Q: The target is NAD(P)H dehydrogenase (quinone) from Pseudomonadota.

Target sequence: MHTLVVVAHPTPGSLTHSLAKSIVGTLSSSKTKHTVDLLDLYAENFNPLFSDRDMATYRKEAEPPADVIAQQKRIEAAQSLVLVFPIHWWGMPAVLKGWVDRVFTNGWAFDWSPETGAQKKLKGLEVHVLCIGGASSGTYVRHGYEASIKKIIGEGLFDYTGASVGSFHVVGDSESPEKNADIMEKAGTLSRLILDQS

Starting nanobody sequence: QVQLQESGGGLVEAGGSLRLSCLGSGLASEVWVVGWFRQAPGKEREFVASIYLKSGKTNYADSVKGRFTISRDNAKNTVYLQMSSLKPEDTAVYYCAGFMPFPRQVWGQGTQVTVSS

In silico complex, binder last:
């Protein structure tokens, strides 16, 4: 079993990074043979800017750029994909959104044409999402932001491409240190789900 | 915003020919691919033909290959469907659709084609 963990936070000491490290540690230290690839989008300087070259890939006019192909190969090697990120403006931070924009191409993540419509190409990939925000967890629920985040990312991206969502945690109170143990428990739950599938 | 208008439909005898047009302001600059679709009464809409506006690559449903030709005139923002050897089973409302990146699409209102025996 192989898991790709994607973390997107500019600060190495952040709670986001702590959560990613906890997941990597739990998966890597399991009695089951489990390998983990950690993609730190900031540390690897992933370029999030969608260009004309990326548009040509979307239109099926060219092969993806080499950096996109490298990312796709990392995903293809994995049975599980884990996204760990802070909530920026009720969604993904820019570098993660850019990774999605450029990596999940027509012809690889889905295959669309006027003849067939969209065909799903990521069946067999299981995805887990852990995103954290500064507002209270109740705020995300009461204002419908939790439901909206899950709809855009869970349905709009992963269901659309055929990936299955194993867990999706939208967790508030990231600026409240007394809540850190509860937030870290979400990382543990996520890791156990992945290990139980192997 | 691209808005599509079909024209050229009508009544024609079996074996005859008809040319449909799909006109859209900004079609050639904003639309990646144009498709023609048709829907007979009580049936689901089906694909007929498509053309990629930059490359000129075309695709056809098996039922129309050799009889229909799709073409474009990017300078006039127009896509054509030349239909020949028409059969009664080609009777339908014909729609053009423009497809844009990040699953955006626009549809025309449709034009009726009726093929009499």
């Amino acid at each position: 079993m192989h898991t790709l963990v994607v973390v997107a936070h500019p600060t190495p000491g952040s709670l986001t990074h702590s959560l990613a490290k906890s997941i990597v540690g739990t998966l890597s230290s399991s009695k089951t043979k489990h390998t983990v690839d950690l993609l730190d989008l900031y540390a690897e300087n992933f370029n999030p800017l969608f260009s004309d070259r990326d548009m040509a890939t979307y239109r099926k006019e060219a092969e993806p750029p080499a950096d996109v192909i490298a990312q796709q190969k990392r995903i293809e090697a994995a049975q599980s994909l884990v996204l760990v990120f802070p909530i920026h403006w009720w969604g993904m931070p820019a570098v993660l959104k850019g990774w999605v924009d450029r990596v999940f191409t027509n012809g690889w993540a889905f295959d669309w044409s006027p003849e067939t419509g969209a065909q799903k190409k990521l069946k067999g990939l299981e995805v887990h999402v852990l995103c954290i925000g500064g507002a209270s967890s109740g705020t995300y629920v009461r204002h419908g932001y939790e439901a909206s985040i899950k709809k855009i990312i869970g349905e709009g991206l992963f269901d659309y491409t055929g990936a299955s969502v194993g867990s999706f945690h939208v967790v508030g109170d990231s600026e409240s240190p007394e809540k850190n143990a509860d937030i870290m428990e979400k990382a543990g739950t996520l890791s156990r789900l992945i290990l139980d599938q192997s | 915003q691209v808005q599509l208008q079909e024209s050229g439909g009508g009544l024609v005898e079996a074996g005859g020919s008809l040319r449909l047009s799909c006109l859209g302001s900004g079609l050639a600059s904003e639309v990646w691919v144009v498709g023609w679709f048709r829907q007979a009464p009580g049936k689901e809409r089906e694909f007929v033909a498509s053309i990629y506006l930059k490359s000129g690559k075309t695709n056809y449903a098996d039922s129309v290959k050799g009889r229909f030709t799709i073409s474009r005139d990017n300078a006039k923002n127009t896509v054509y469907l030349q239909m020949s050897s028409l059969k009664p089973e080609d009777t339908a409302v014909y729609y053009c659709a423009g497809f844009m990146p990040f699953p955006r699409q626009v549809w025309g209102q449709g034009t009726q084609v009726t093929v009499s025996s």

A: All structures and binding effects discussed here are computed predictions rather than laboratory measurements.

Q: Numbering each chain sequentially, the first variant is W32F/F99N. In the binder, CDR1 Trp32 touches target Tyr58, Arg59 and Trp112, while CDR3 Phe99 touches target Trp112 and Pro114. Tighter or looser binding?

A: Tighter, by prediction, so this becomes the parent, the design later substitutions build on. Phe32 keeps only target Arg59, and Asn99 only Trp112. Binder Ser29, Tyr52 and Pro103 gain contacts, while Val33, Pro101 and Phe102 give some up. The smaller side chains may let the loops resettle, but neither substitution can be credited alone.

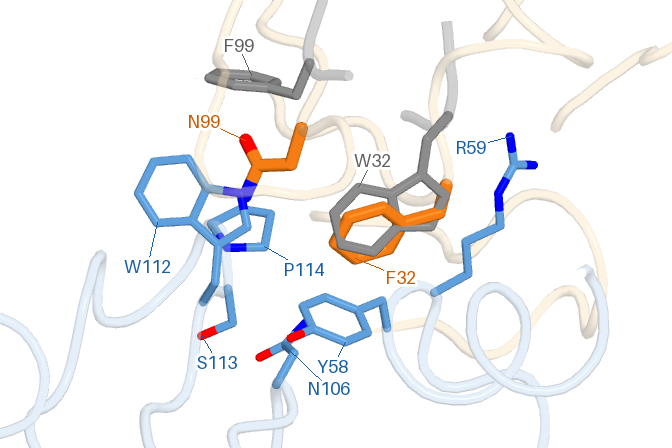
W32F/F99N near target Tyr58, Arg59, Trp112 and Pro114, with old side chains gray, new ones orange and target residues blue. Only one of the repeated predictions is pictured each time, with dashes for its possible hydrogen bonds; the text follows the consensus of the predictions, so the two can differ.

Q: In CDR2, Tyr52 rests against target Lys60 and Lys54 forms a salt bridge with target Glu61. CDR3 Pro103 meets target Phe110, Trp112 and Tyr160. What does Y52F/K54F/P103L do to engagement?

A: Much weaker engagement is predicted, and the parent stays. The variant has no reliable placement on the target. Phenylalanine cannot form the salt bridge, which may be part of the cost.

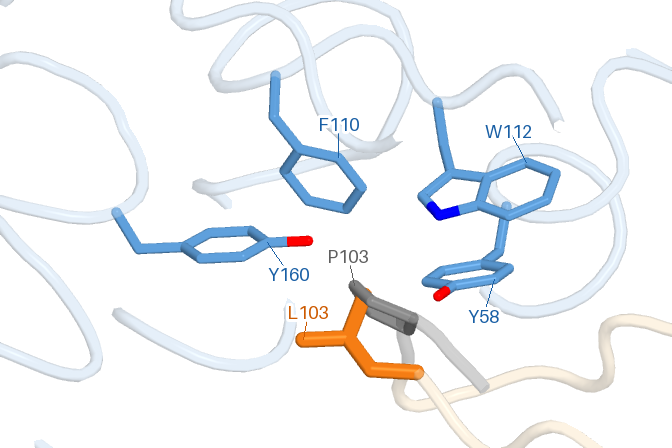
P103L beside target Tyr58, Phe110, Trp112 and Tyr160.

Q: CDR1 Ser29 makes a backbone hydrogen bond to target Arg59. Does S29T enhance binding?

A: No, predicted binding is essentially unaltered, so Ser29 stays. Threonine makes the same bond, probably because a backbone interaction depends little on an added methyl group.

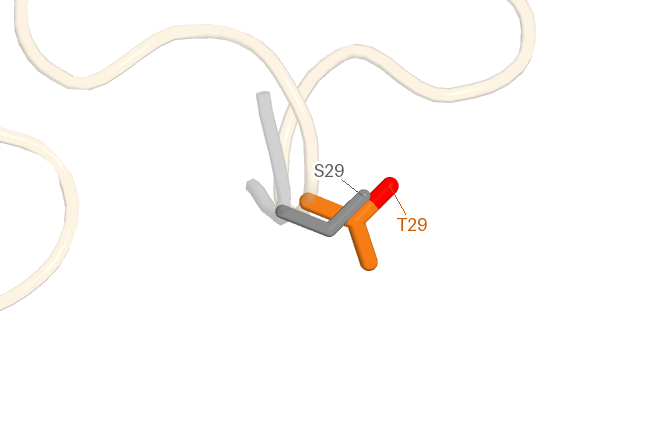
S29T, with no target residue near enough to draw.

Q: Y52L/K54L/P103Y again replaces the binder residues touching target Lys60, Glu61 and the aromatic cluster of Phe110, Trp112 and Tyr160. Is it a better binder than the parent?

A: No, it is predicted to be far poorer and is dropped. Its pose is too uncertain to assign contacts. Losing the positive charge opposite target Glu61 is again plausible as a cause, though the three effects cannot be separated.

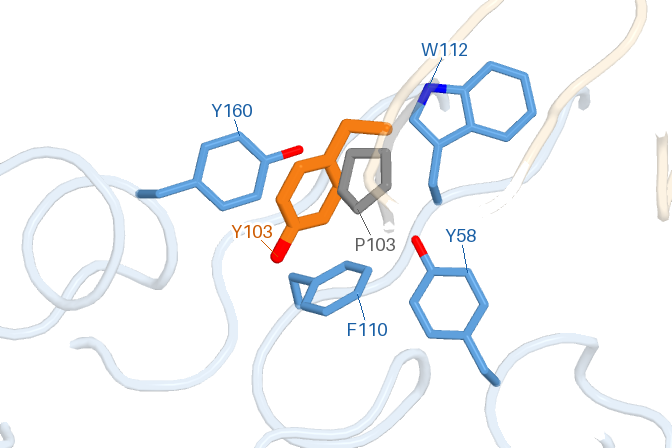
P103Y beside target Tyr58, Phe110, Trp112 and Tyr160.

Q: CDR3 Phe102 lies against target Phe50, Met55 and Tyr58. Would you expect F102Y to help?

A: No, modelled engagement seems unaffected, and the parent stands. Tyr102 touches target Met55 and makes a backbone hydrogen bond to Tyr58, but leaves Phe50. Binder Phe32 and Pro101 gain target Tyr58, while binder Pro103 and Gln105 lose target Phe110 and Trp112, respectively. These trades may roughly cancel.

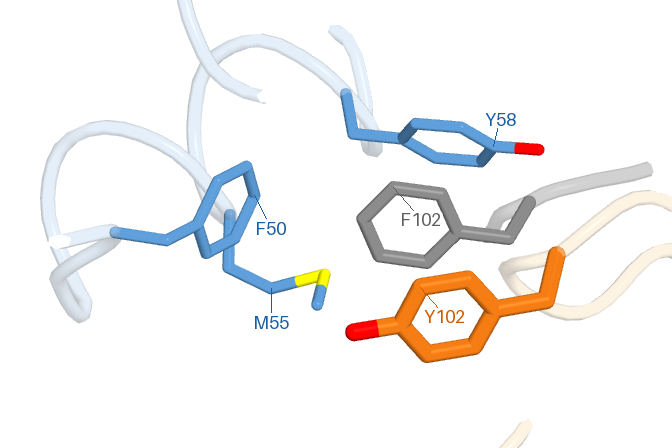
F102Y with target Phe50, Met55 and Tyr58.

Q: CDR2 Ser50 and Asn59 both hydrogen-bond to target Glu115, and Ser50 also touches target Pro114. CDR3 Arg104 grazes target Trp112. Would S50N/N59G/R104Q bind less well than the parent?

A: Yes, less well in the prediction, so it is set aside. Asn50 keeps target Pro114, but Gly59 has no lasting contact, and both bonds to Glu115 disappear. Binder Asn99 reaches target Pro114 and binder Met100 gains a backbone hydrogen bond to target Trp112, apparently without compensating.

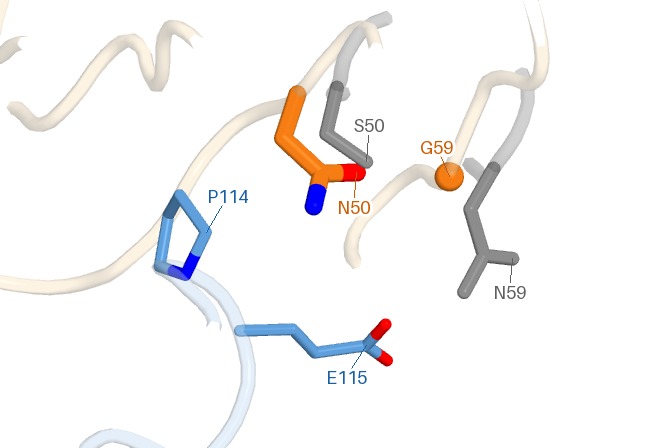
S50N/N59G near target Pro114 and Glu115.

Q: R104I alone changes that arginine at the fringe of target Trp112. Tighter or looser?

A: Looser, as computed, so Arg104 stays. Isoleucine brushes the same tryptophan just as lightly, and the contacts do not explain the decline.

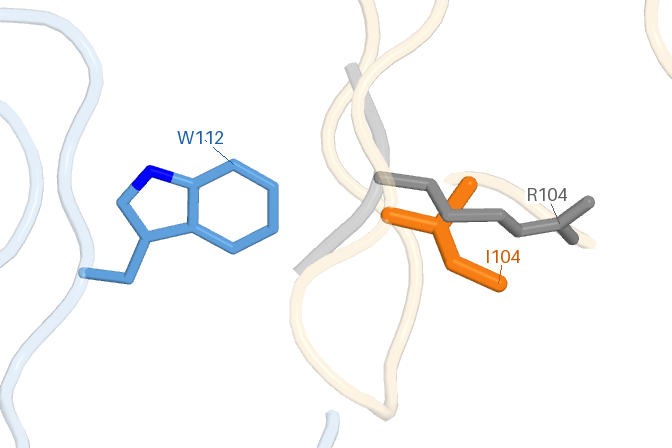
R104I next to target Trp112.

Q: Binder Asn59 hydrogen-bonds to target Glu115, while Asn99 and Gln105 in CDR3 touch target Trp112. What consequence do you predict for N59E/N99F/Q105K?

A: Stronger engagement is predicted, making this the new parent. The restored Phe99 spans target Trp112 and Pro114, while Glu59 and Lys105 make no persistent contact. Binder Phe32 and Pro101 regain target Tyr58, and binder Val33 regains target Trp112. The hydrogen bonds from binder Ser29 and Ser50 go, as does Pro103's contact with target Phe110. Better nonpolar packing may outweigh the lost bonds, though no substitution is isolated.

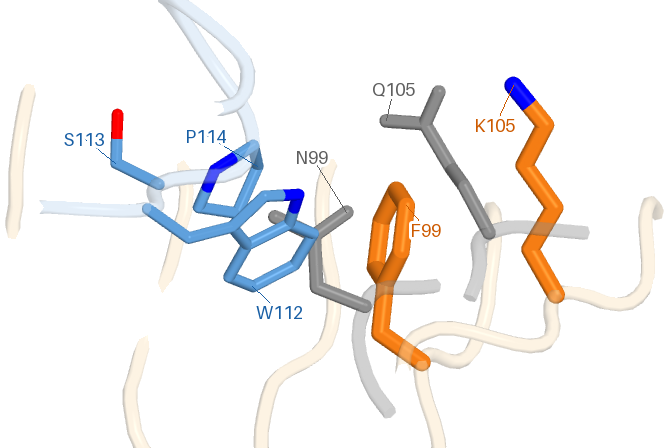
N99F/Q105K near target Trp112, Ser113 and Pro114.

Q: In CDR1, Phe32 now touches target Tyr58, Arg59 and Trp112, and Val33 touches target Trp112 and Pro114. CDR3 Pro101 meets target Met55 and Tyr58. Does F32T/V33N/P101L enhance binding?

A: No, it sharply reduces predicted binding and is not kept. No dependable pose emerges. Small polar side chains may cover the target's rings poorly, and removing proline may loosen CDR3.

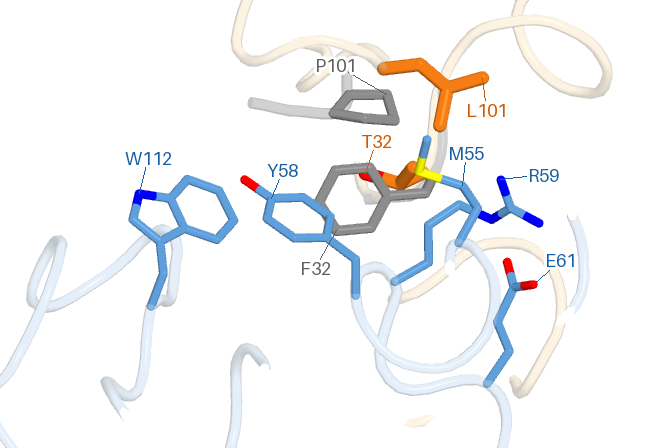
F32T/P101L, laid onto the parent's pose, near target Met55, Tyr58, Arg59 and Trp112.

Q: Binder Tyr52 leans on target Lys60. Binder Phe102 touches target Met55 and Tyr58, with a backbone hydrogen bond to the latter. Is Y52R/F102L a better binder than the parent?

A: No, it is expected to be much poorer, so the parent holds. The variant cannot be placed with confidence. Arginine may be repelled by target Lys60, and leucine lacks a flat ring for packing; either could contribute.

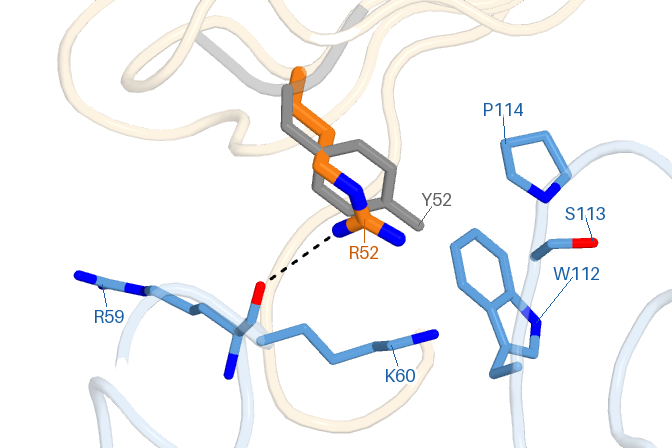
Y52R near target Arg59, Lys60 and Trp112.

Q: Would you expect F102W, which enlarges the binder ring lying against target Met55 and Tyr58, to help?

A: No, predicted engagement is about the same, and Phe102 stays. Trp102 touches target Phe50 and Met55 but lacks the packing and backbone bond with Tyr58. The site seems to accept a larger ring without rewarding it.

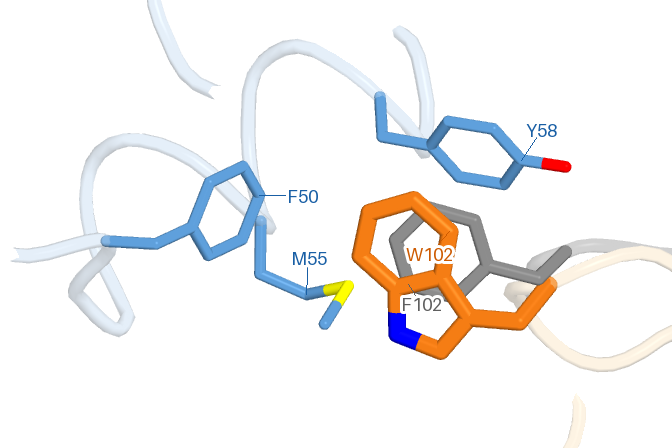
F102W with target Phe50, Met55 and Tyr58.

Q: Binder Tyr52 contacts target Lys60, Pro101 contacts target Met55 and Tyr58, and Pro103 contacts target Trp112. Would Y52H/P101Y/P103M bind less well?

A: Yes, less well as modelled, and it is dropped. His52 hydrogen-bonds to the backbone of target Arg59. Tyr101 touches target Met55 and Arg59, also hydrogen-bonding to the arginine. Met103 meets target Phe110 and Trp112 and makes a backbone bond to Tyr58. However, binder Phe102 loses target Met55. That loss, or flexibility from removing both prolines, might outweigh the new contacts.

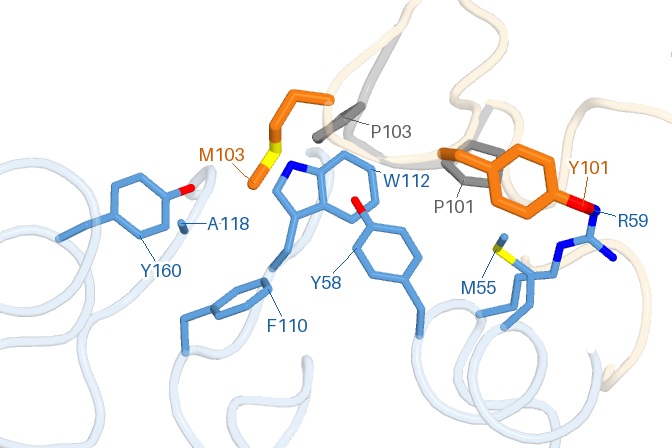
P101Y/P103M among target Met55, Tyr58, Arg59, Phe110 and Trp112.

Q: In CDR2, Ser50 sits against target Pro114 and Tyr52 against target Lys60. Tighter or looser after S50P/Y52D?

A: Far looser, by prediction, so the parent is unchanged. There is no trustworthy pose to inspect. Proline may distort the strand entering CDR2, and aspartate gives up the ring's packing surface, even though its charge could suit a lysine.

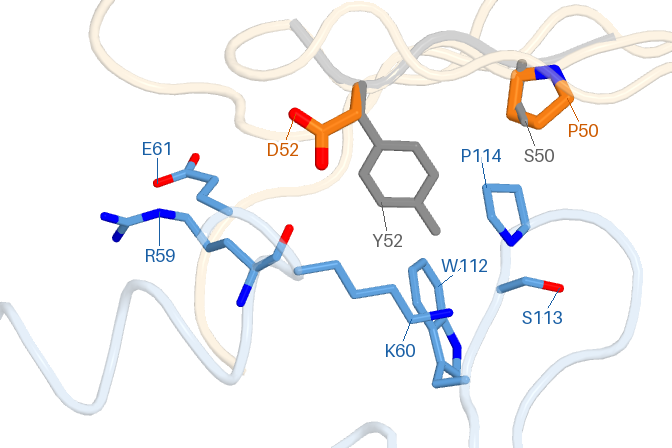
S50P/Y52D, laid onto the parent's pose, near target Lys60, Glu61, Trp112 and Pro114.

Q: CDR1 Ala28 has no regular partner on the target. What does A28T do to engagement?

A: No real change is predicted, and Ala28 stays. Threonine finds no stable contact either, which suggests this position lies outside the interface.

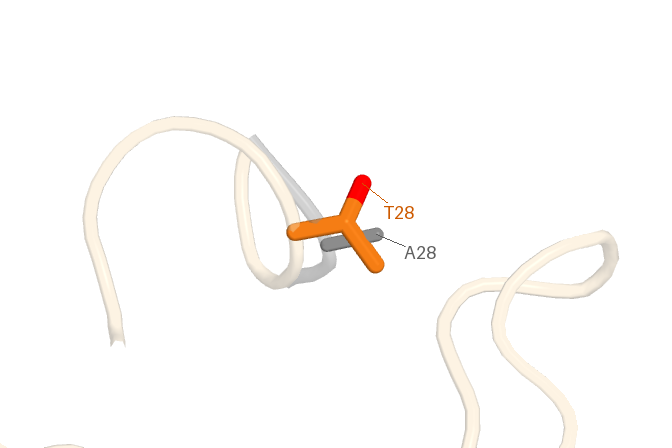
A28T, with no target residue close enough to show.

Q: F102M puts a flexible chain in place of the binder ring that touches target Met55 and Tyr58. Does it enhance binding?

A: No, it greatly reduces predicted binding and is discarded. Met102 keeps the backbone hydrogen bond to target Tyr58 but loses the packing. Since tyrosine and tryptophan are tolerated, the latter without that bond, an aromatic ring appears to be what matters here.

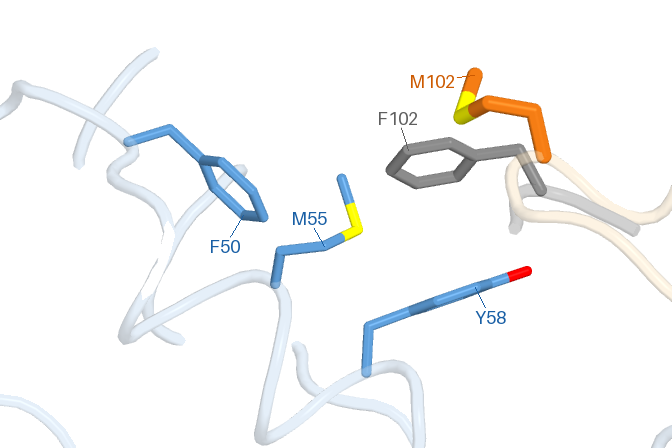
F102M with target Phe50, Met55 and Tyr58.

Q: CDR3 Pro103 touches only target Trp112 in this parent. Is the P103F version a better binder?

A: Yes, it is predicted to be better and becomes the parent. Phe103 reaches target Phe110, Trp112 and Tyr160, although binder Phe32 loses target Tyr58. The ring probably fills this aromatic cluster more fully than proline. Leucine, tyrosine and methionine appear here only alongside other substitutions, so those poorer outcomes need not come from this position.

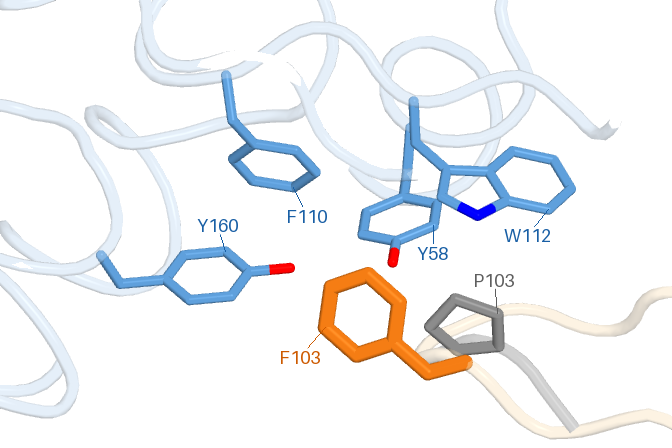
P103F beside target Tyr58, Phe110, Trp112 and Tyr160.

Q: Which design is best overall?

A: The one carrying W32F/N59E/P103F/Q105K, with position 99 back at its original phenylalanine. It is predicted to bind far better than the starting design, with moderate confidence in the modelled interface.

Final sequence: QVQLQESGGGLVEAGGSLRLSCLGSGLASEVFVVGWFRQAPGKEREFVASIYLKSGKTEYADSVKGRFTISRDNAKNTVYLQMSSLKPEDTAVYYCAGFMPFFRKVWGQGTQVTVSS

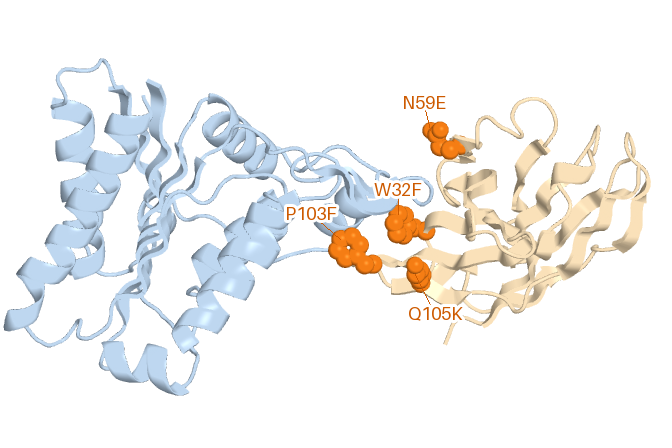
The whole final complex, with the target pale blue, the binder pale orange and side chains that differ from the start as orange spheres.

Q: What does this target want from a binder?

A: The predictions favor nonpolar, largely aromatic packing from CDR3. Binder Phe99 covers target Trp112 and Pro114, Phe102 meets target Phe50, Met55 and Tyr58, and Phe103 fits among target Phe110, Trp112 and Tyr160. Single substitutions give the clearest support to a ring at 102 and phenylalanine at 103.

Around that core, binder Phe32 touches target Arg59 and Trp112, and Pro101 lies along the target helix bearing Met55, Tyr58 and Arg59. Binder Val33, Ser50 and framework Phe37 and Phe47 surround target Pro114. The predictions also favor keeping binder Tyr52 against target Lys60 and the positive Lys54 beside target Glu61, though neither is changed alone. Binder Glu59 sits near the like charge of target Glu115, so its presence is no evidence that it helps.

The predictions argue against removing the ring at binder position 102 or replacing Arg104 with isoleucine. Less directly, they discourage small polar residues at 32 and 33 and proline at 50. Extra hydrogen bonds do not by themselves ensure stronger predicted binding; covering the target's aromatic residues appears to matter more.